The starting design is an antibody Fv directed at Ypar14, a super integron cassette protein from Gammaproteobacteria. All structures and binding effects here are computed, not measured.

Target: MLVWDETDVLAVLEVLPEVERDGIWHQYVAEKDGIQLKVTIYQYDGDVRFELTNLGNNHSLFTMQLIDCEGVHRTFENDNEYLDFAPSKCFGSRYDGEQSIPFGIRVRVNPSINISVYG

Starting design: VH: QVQLQQSGPRLVRPSQTLSLTCAISGDSVSNEDAAWSWIRQSPSRGLEWLGRTSFFFGWRNYYAVSVKSRITVNPDTSRNQFTLQLNSVTPEDTALYYCAREPSYYTKKRSPAYWGQGTLVTVSS VL: QSALTQPASVSGSPGQSITISCTGTSSEVENLLAVSWYQQHPDKAPKVLLYDADERASGVSSRFSGSKSGNTASLTISGLQAEDQADYHCSSYDGKGLQVFGGGTKLTVL

Here is the predicted structure of the unmutated complex.
Amino acid sequence: MLVWDETDVLAVLEVLPEVERDGIWHQYVAEKDGIQLKVTIYQYDGDVRFELTNLGNNHSLFTMQLIDCEGVHRTFENDNEYLDFAPSKCFGSRYDGEQSIPFGIRVRVNPSINISVYG
Amino acid sequence: QVQLQQSGPRLVRPSQTLSLTCAISGDSVSNEDAAWSWIRQSPSRGLEWLGRTSFFFGWRNYYAVSVKSRITVNPDTSRNQFTLQLNSVTPEDTALYYCAREPSYYTKKRSPAYWGQGTLVTVSS
Amino acid sequence: QSALTQPASVSGSPGQSITISCTGTSSEVENLLAVSWYQQHPDKAPKVLLYDADERASGVSSRFSGSKSGNTASLTISGLQAEDQADYHCSSYDGKGLQVFGGGTKLTVL
Repeated sequence: MLVWDETDVLAVLEVLPEVERDGIWHQYVAEKDGIQLKVTIYQYDGDVRFELTNLGNNHSLFTMQLIDCEGVHRTFENDNEYLDFAPSKCFGSRYDGEQSIPFGIRVRVNPSINISVYG
Repeated sequence: QVQLQQSGPRLVRPSQTLSLTCAISGDSVSNEDAAWSWIRQSPSRGLEWLGRTSFFFGWRNYYAVSVKSRITVNPDTSRNQFTLQLNSVTPEDTALYYCAREPSYYTKKRSPAYWGQGTLVTVSS
Repeated sequence: QSALTQPASVSGSPGQSITISCTGTSSEVENLLAVSWYQQHPDKAPKVLLYDADERASGVSSRFSGSKSGNTASLTISGLQAEDQADYHCSSYDGKGLQVFGGGTKLTVL
């Protein structure tokens, strides 16, 4: 089960989620400067899906899914607020069949929507 | 309507591999909104979920801990089916085996499970 | 033991209402997730009655209803009829996304 506080996500993404009735997934949709960021947290199995879409033409710009993400927390860096999704094993079996490359994802909405990899 | 048609041998010797096939009509095995699983039923164990294959940002397989070392569930997109292989069977693997489309878990649109007719597999010498 | 506990048997007379419970037995099923209920007559595959705790599958009588609170789900059959005599199973997902089943309940009518 993913370790997180819904208040942290609300504070950074500045939107209320759509929540599945049993809490299986929480889906946040933030829109800024013609870009849509969709973050879907599957809190029980630890999957987190990130989608960026160009609102002008509805084309996908970026899609990624974390597998076995341990948690997410709010961080501050250089006057910006981020959500740091803990490093996880995102890509099982793609290179050696037994190990994945661990990394985390960081997102923000202000001053602009940004997704980056850390780890 | 989603329909699941099972096939495979009904008698398997101990230490051999149990293999069953489930053919899908009315849906695709690669449907991202679906998960395809095998479940067995015996008087001593009741209904026992064995494992699943699903396509959700790549092919993903999950297996019950009790059989994880012996089981493989594989999709076959060209024939629109999925298979069960259970290695090194013992008489304790004698059961009625079902394939199923799982009830919705991770998708926004909710749907019920769909079950195959069942195949009684006997493991004996 | 099953990850979900159901009573082994329940009985009722025609016209009565009965309720079958399904309770999580471990920390991995503290919250029941995507609960389904199945009816199984002898020598037949399980038939879906309810999914998502309280949604009736297509063609299922309104006599079947469901509810969920915390780690317990309930199936209620009102206006009990002879053809309701069957085994009833519940299912949930655990905290790792694996499906789990209850041990089943034999319903006897009369």

Numbering runs sequentially along each chain. In CDR-H2, VH Phe56 and Phe57 rest on the target's Thr63 to Gln65 stretch, and VH Arg60 forms a salt bridge with target Asp47. In CDR-H3, VH Tyr105 and Tyr106 lie against target Ile24 and Tyr42, while VH Lys108 and Arg110 pair with target Glu18 and Glu20. VL meets the target loops bearing Arg21, Asp22, Ile24 and Tyr44. Each mutant is made from, and compared with, the best design so far, called the template.

## Mutant 1

Q: What happens on changing VH tyrosine 106 to lysine and VL aspartate 54 to leucine?

A: The mutant is predicted to bind better and becomes the template. VH Lys106 keeps the packing on target Tyr42, adds a backbone hydrogen bond to it, and forms salt bridges with target Asp45 and Asp47. VL Leu54 trades a salt bridge with target Arg21 for packing, and VH Tyr105 gains a backbone hydrogen bond to target Trp25. Lysine plausibly suits the acidic patch, but either change could be responsible.

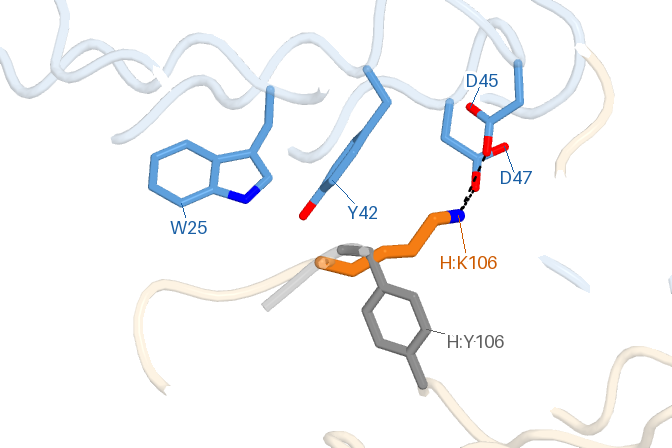
VH tyrosine 106 (gray) to lysine (orange), with target Trp25, Tyr42, Asp45 and Asp47 (blue). Dashes in these pictures mark polar contacts in a single prediction; the discussion ignores those that don't recur across predictions.

## Mutant 2

Q: How do VH phenylalanine 56 to tryptophan and VL glycine 95 to arginine fare?

A: Predicted binding is far worse. VH Trp56 gains a hydrogen bond to target Gln65 but loses target Thr63. In CDR-L3, VL Arg95 presses on target Tyr44, which glycine only grazed. These contacts do not explain so large a drop.

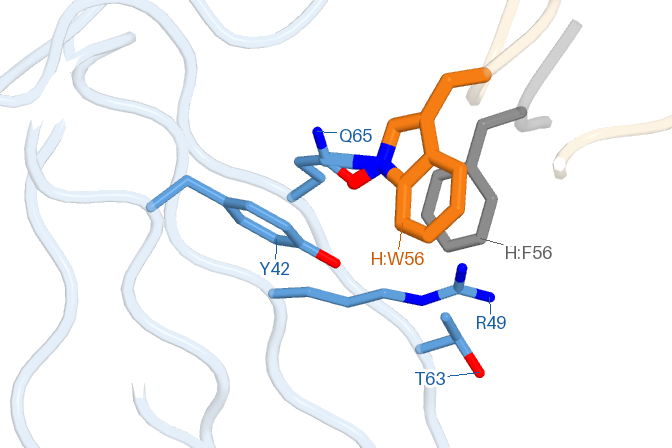
VH phenylalanine 56 to tryptophan, with target Tyr42, Arg49, Thr63 and Gln65.

## Mutant 3

Q: What about VH lysine 108 to aspartate with VL leucine 33 to asparagine?

A: This pair is predicted to bind far worse, and cannot be placed reliably on the target. VH Lys108 had engaged target Glu18, Trp25 and Gln27, while VL Leu33 in CDR-L1 covered target Ile24 and Tyr44. Aspartate may repel the glutamate, and polar asparagine probably suits the hydrophobic patch poorly.

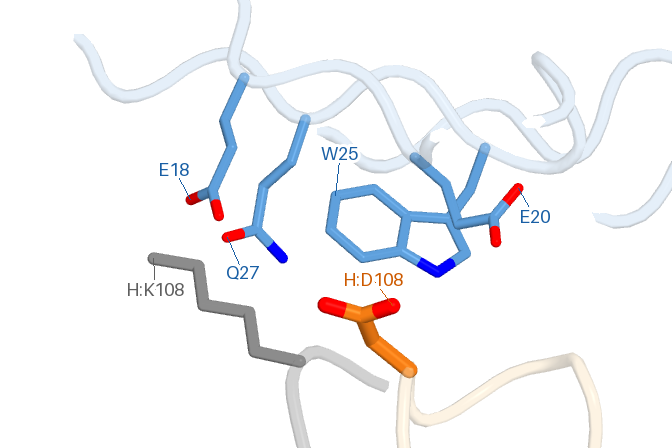
VH lysine 108 to aspartate, with target Glu18, Glu20, Trp25 and Gln27.

## Mutant 4

Q: What does VH threonine 107 to asparagine do?

A: It makes predicted binding far worse, leaving the pose uncertain. This CDR-H3 threonine only brushes target Trp25 and Arg49, so contacts offer little explanation. Its branched side chain may help shape the loop.

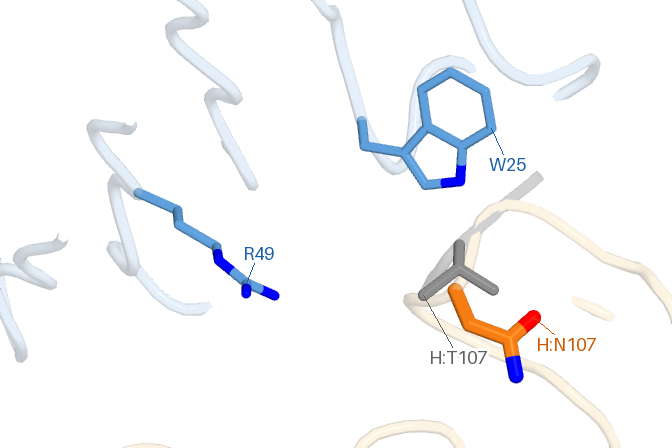
VH threonine 107 to asparagine, with target Trp25 and Arg49.

## Mutant 5

Q: What is the effect of VL alanine 34 to histidine?

A: Predicted binding is about the same, and the template keeps alanine. Either residue at this CDR-L1 position makes a backbone hydrogen bond to target Asp22, which may be why the side chain matters little.

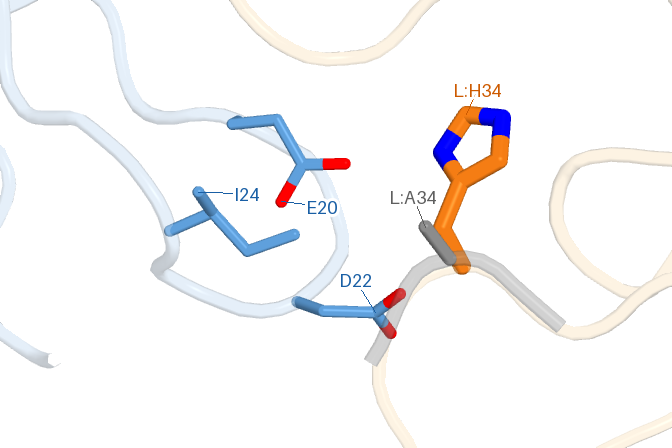
VL alanine 34 to histidine, with target Glu20, Asp22 and Ile24.

## Mutant 6

Q: How does VH phenylalanine 57 to arginine compare?

A: It is predicted to bind better and is carried forward. Phenylalanine lay against target Thr63 and Phe91. Arginine gives up the latter but both packs against and hydrogen bonds to the threonine, suggesting that a long side chain with a polar tip suits this spot. VL Gly95 also gains a backbone hydrogen bond with target Asp45.

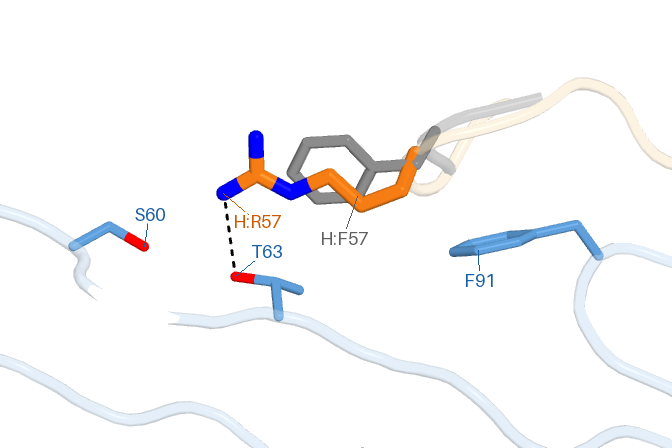
VH phenylalanine 57 to arginine, with target Ser60, Thr63 and Phe91.

## Mutant 7

Q: What follows from VL leucine 33 to isoleucine and VL glycine 95 to methionine?

A: The mutant is predicted to bind far worse, with no dependable pose. The leucine had fitted against target Ile24 and Tyr44, and the glycine's backbone had bonded to that of target Asp45. Altered branching or added bulk could spoil this fit.

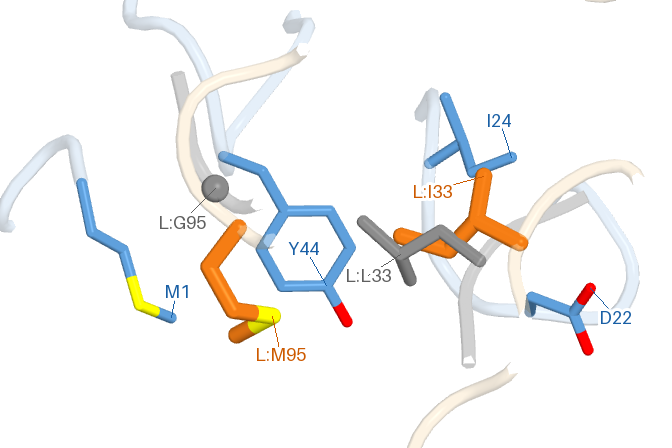
VL leucine 33 to isoleucine and glycine 95 to methionine, with target Met1, Asp22, Ile24 and Tyr44.

## Mutant 8

Q: And VH glycine 58 to phenylalanine with VL aspartate 52 to arginine?

A: Binding is predicted to be far worse, and no clear pose emerges. VH Gly58 in CDR-H2 had no stable target contact. VL Asp52 in CDR-L2 sat near the like charge of target Glu20, but arginine there may be repelled by target Arg21. Replacing the glycine could also distort its loop.

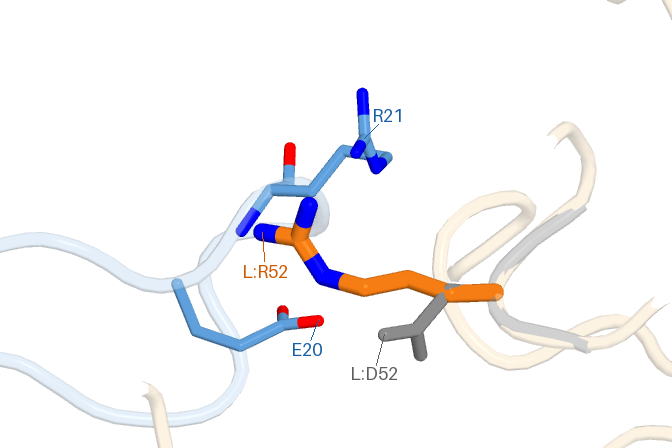
VL aspartate 52 to arginine, overlaid on the template's pose, with target Glu20 and Arg21.

## Mutant 9

Q: What comes of VH phenylalanine 56 to methionine and VH arginine 60 to valine?

A: Together they make predicted binding far worse. VH Met56 keeps target Gln65 but loses target Arg49 and Thr63. Short, neutral VH Val60 forfeits the salt bridge to target Asp47 and most of the packing on target Ile67. Contacts in CDR-H3 and CDR-L1 also disappear, suggesting a wider loosening.

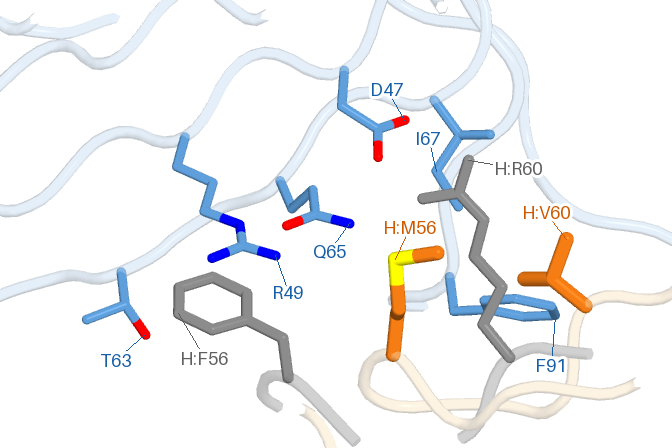
VH phenylalanine 56 to methionine and arginine 60 to valine, with target Asp47, Arg49, Thr63, Gln65 and Ile67.

## Mutant 10

Q: How do VH phenylalanine 56 to tyrosine and VL glycine 97 to methionine fare?

A: The mutant is predicted to bind better, so both changes enter the template. In CDR-L3, where glycine only skimmed target Asp45, VL Met97 packs against target Ile24, Tyr44 and Asp45. VH Tyr56 holds target Arg49 and Gln65 but leaves target Thr63. VH Arg57 loses its hydrogen bond and VH Lys106 its salt bridges. The methionine's packing may outweigh these losses, though neither change is tested alone.

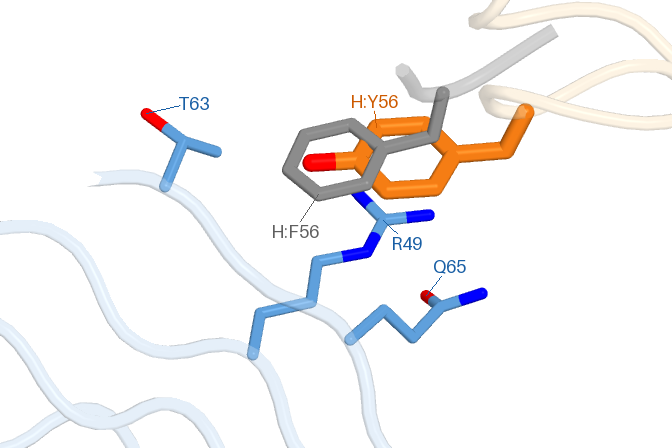
VH phenylalanine 56 to tyrosine, with target Arg49, Thr63 and Gln65.

## Mutant 11

Q: What if VH threonine 107 to asparagine accompanies VL leucine 32 to alanine?

A: Predicted binding is far worse, and the pose is unresolved. VH Thr107 only grazed target Trp25, as VL Leu32 did target Asp22. Given mutant 4, the asparagine may suffice to explain this.

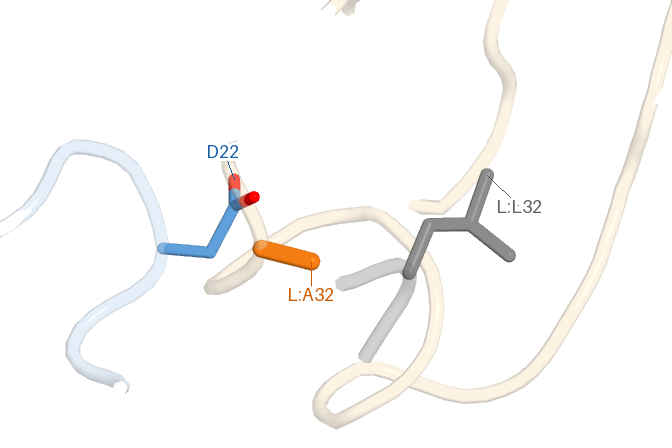
VL leucine 32 to alanine, overlaid on the template's pose, with target Asp22.

## Mutant 12

Q: What about VH lysine 106 to leucine with VL aspartate 52 to glutamine?

A: This mutant is predicted to bind far worse. VH Leu106 keeps the contacts with target Tyr42 and removes a like charge near target Arg49. VL Gln52 retains the backbone hydrogen bond to target Arg21 but loses the salt bridge and packing. VL Leu54 also leaves that arginine, and VH Arg110 loses its bridge to target Glu20. The contacts point toward the VL change without proving it responsible.

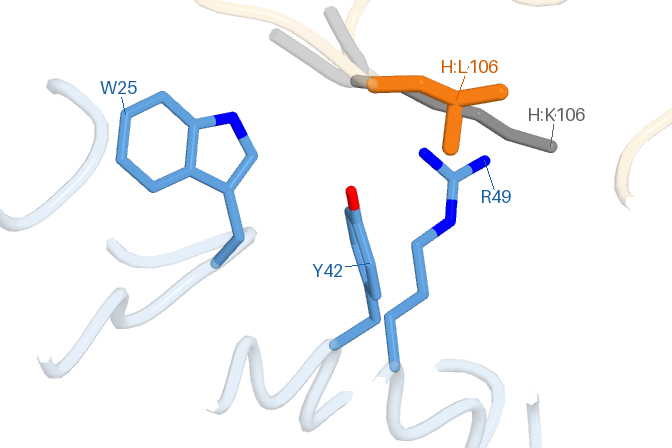
VH lysine 106 to leucine, with target Trp25, Tyr42 and Arg49.

## Mutant 13

Q: What results from VH arginine 110 to serine and VL leucine 32 to phenylalanine?

A: The prediction is far worse binding. Serine cannot replace the salt bridge to target Glu20, while VL Phe32, like leucine, only brushes target Asp22. The lost charge pair is the likelier cause.

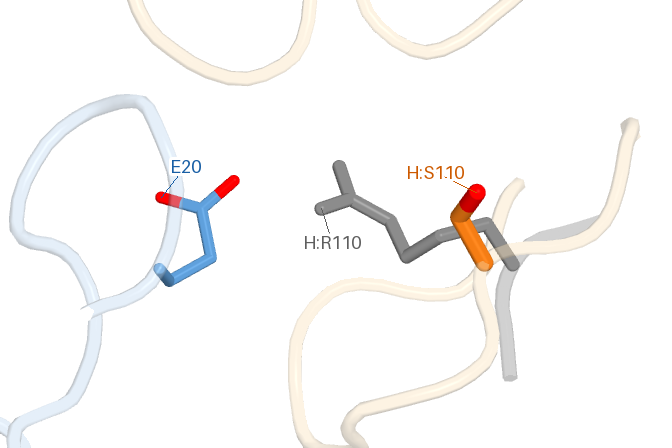
VH arginine 110 to serine, with target Glu20.

## Mutant 14

Q: What does VL aspartate 52 to phenylalanine do?

A: The mutant is predicted to bind far worse. The salt bridge, hydrogen bond and packing with target Arg21 vanish, the pose shifts, and VH Arg110 loses its bridge to target Glu20. Aspartate seems to anchor this region despite the target's nearby acidic residues.

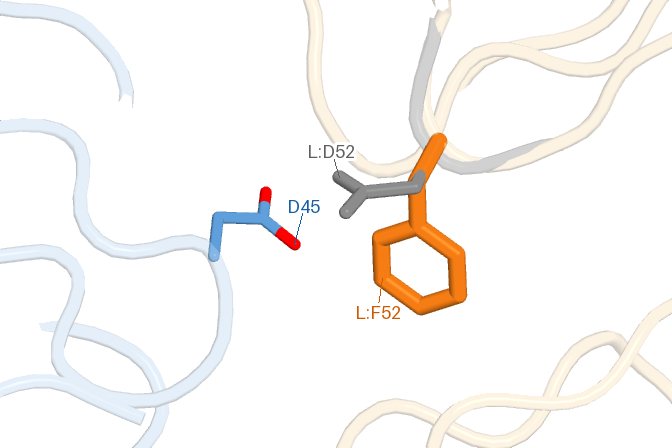
VL aspartate 52 to phenylalanine, with the template overlaid on the new pose and target Asp45 drawn.

## What the predictions favor

Mutant 10 is the best overall and is predicted to bind far better than the start. It carries VH Tyr56, Arg57 and Lys106 with VL Leu54 and Met97.

Final design: VH: QVQLQQSGPRLVRPSQTLSLTCAISGDSVSNEDAAWSWIRQSPSRGLEWLGRTSFYRGWRNYYAVSVKSRITVNPDTSRNQFTLQLNSVTPEDTALYYCAREPSYKTKKRSPAYWGQGTLVTVSS VL: QSALTQPASVSGSPGQSITISCTGTSSEVENLLAVSWYQQHPDKAPKVLLYDALERASGVSSRFSGSKSGNTASLTISGLQAEDQADYHCSSYDGKMLQVFGGGTKLTVL

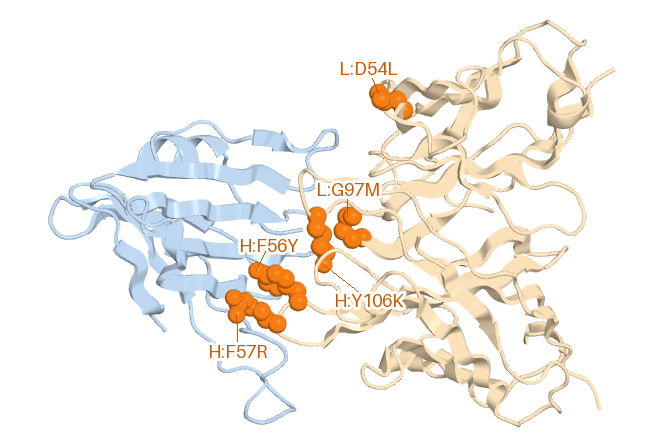
The final complex, with the target pale blue, the binder pale orange and side chains that differ from the start as orange spheres.

The predictions favor complementary charges: VL Asp52 at target Arg21, and basic side chains at VH 60, 108 and 110 facing target Asp47, Glu18 and Glu20. They also favor hydrophobic VL Leu33 and Met97 over target Ile24 and Tyr44, phenylalanine or tyrosine at VH 56, and VH Arg57 at target Thr63. VH Lys106 and VL Leu54 are favored as a pair, packing against target Tyr42 and Arg21.

They disfavor replacing VL Asp52, removing the charges at VH 60, 108 or 110, asparagine at VH 107, and bulk in place of VH Gly58 or VL Gly95. The evidence is most direct for VH 57, VH 107 and VL 52, each changed alone; the other preferences are inferred from paired changes.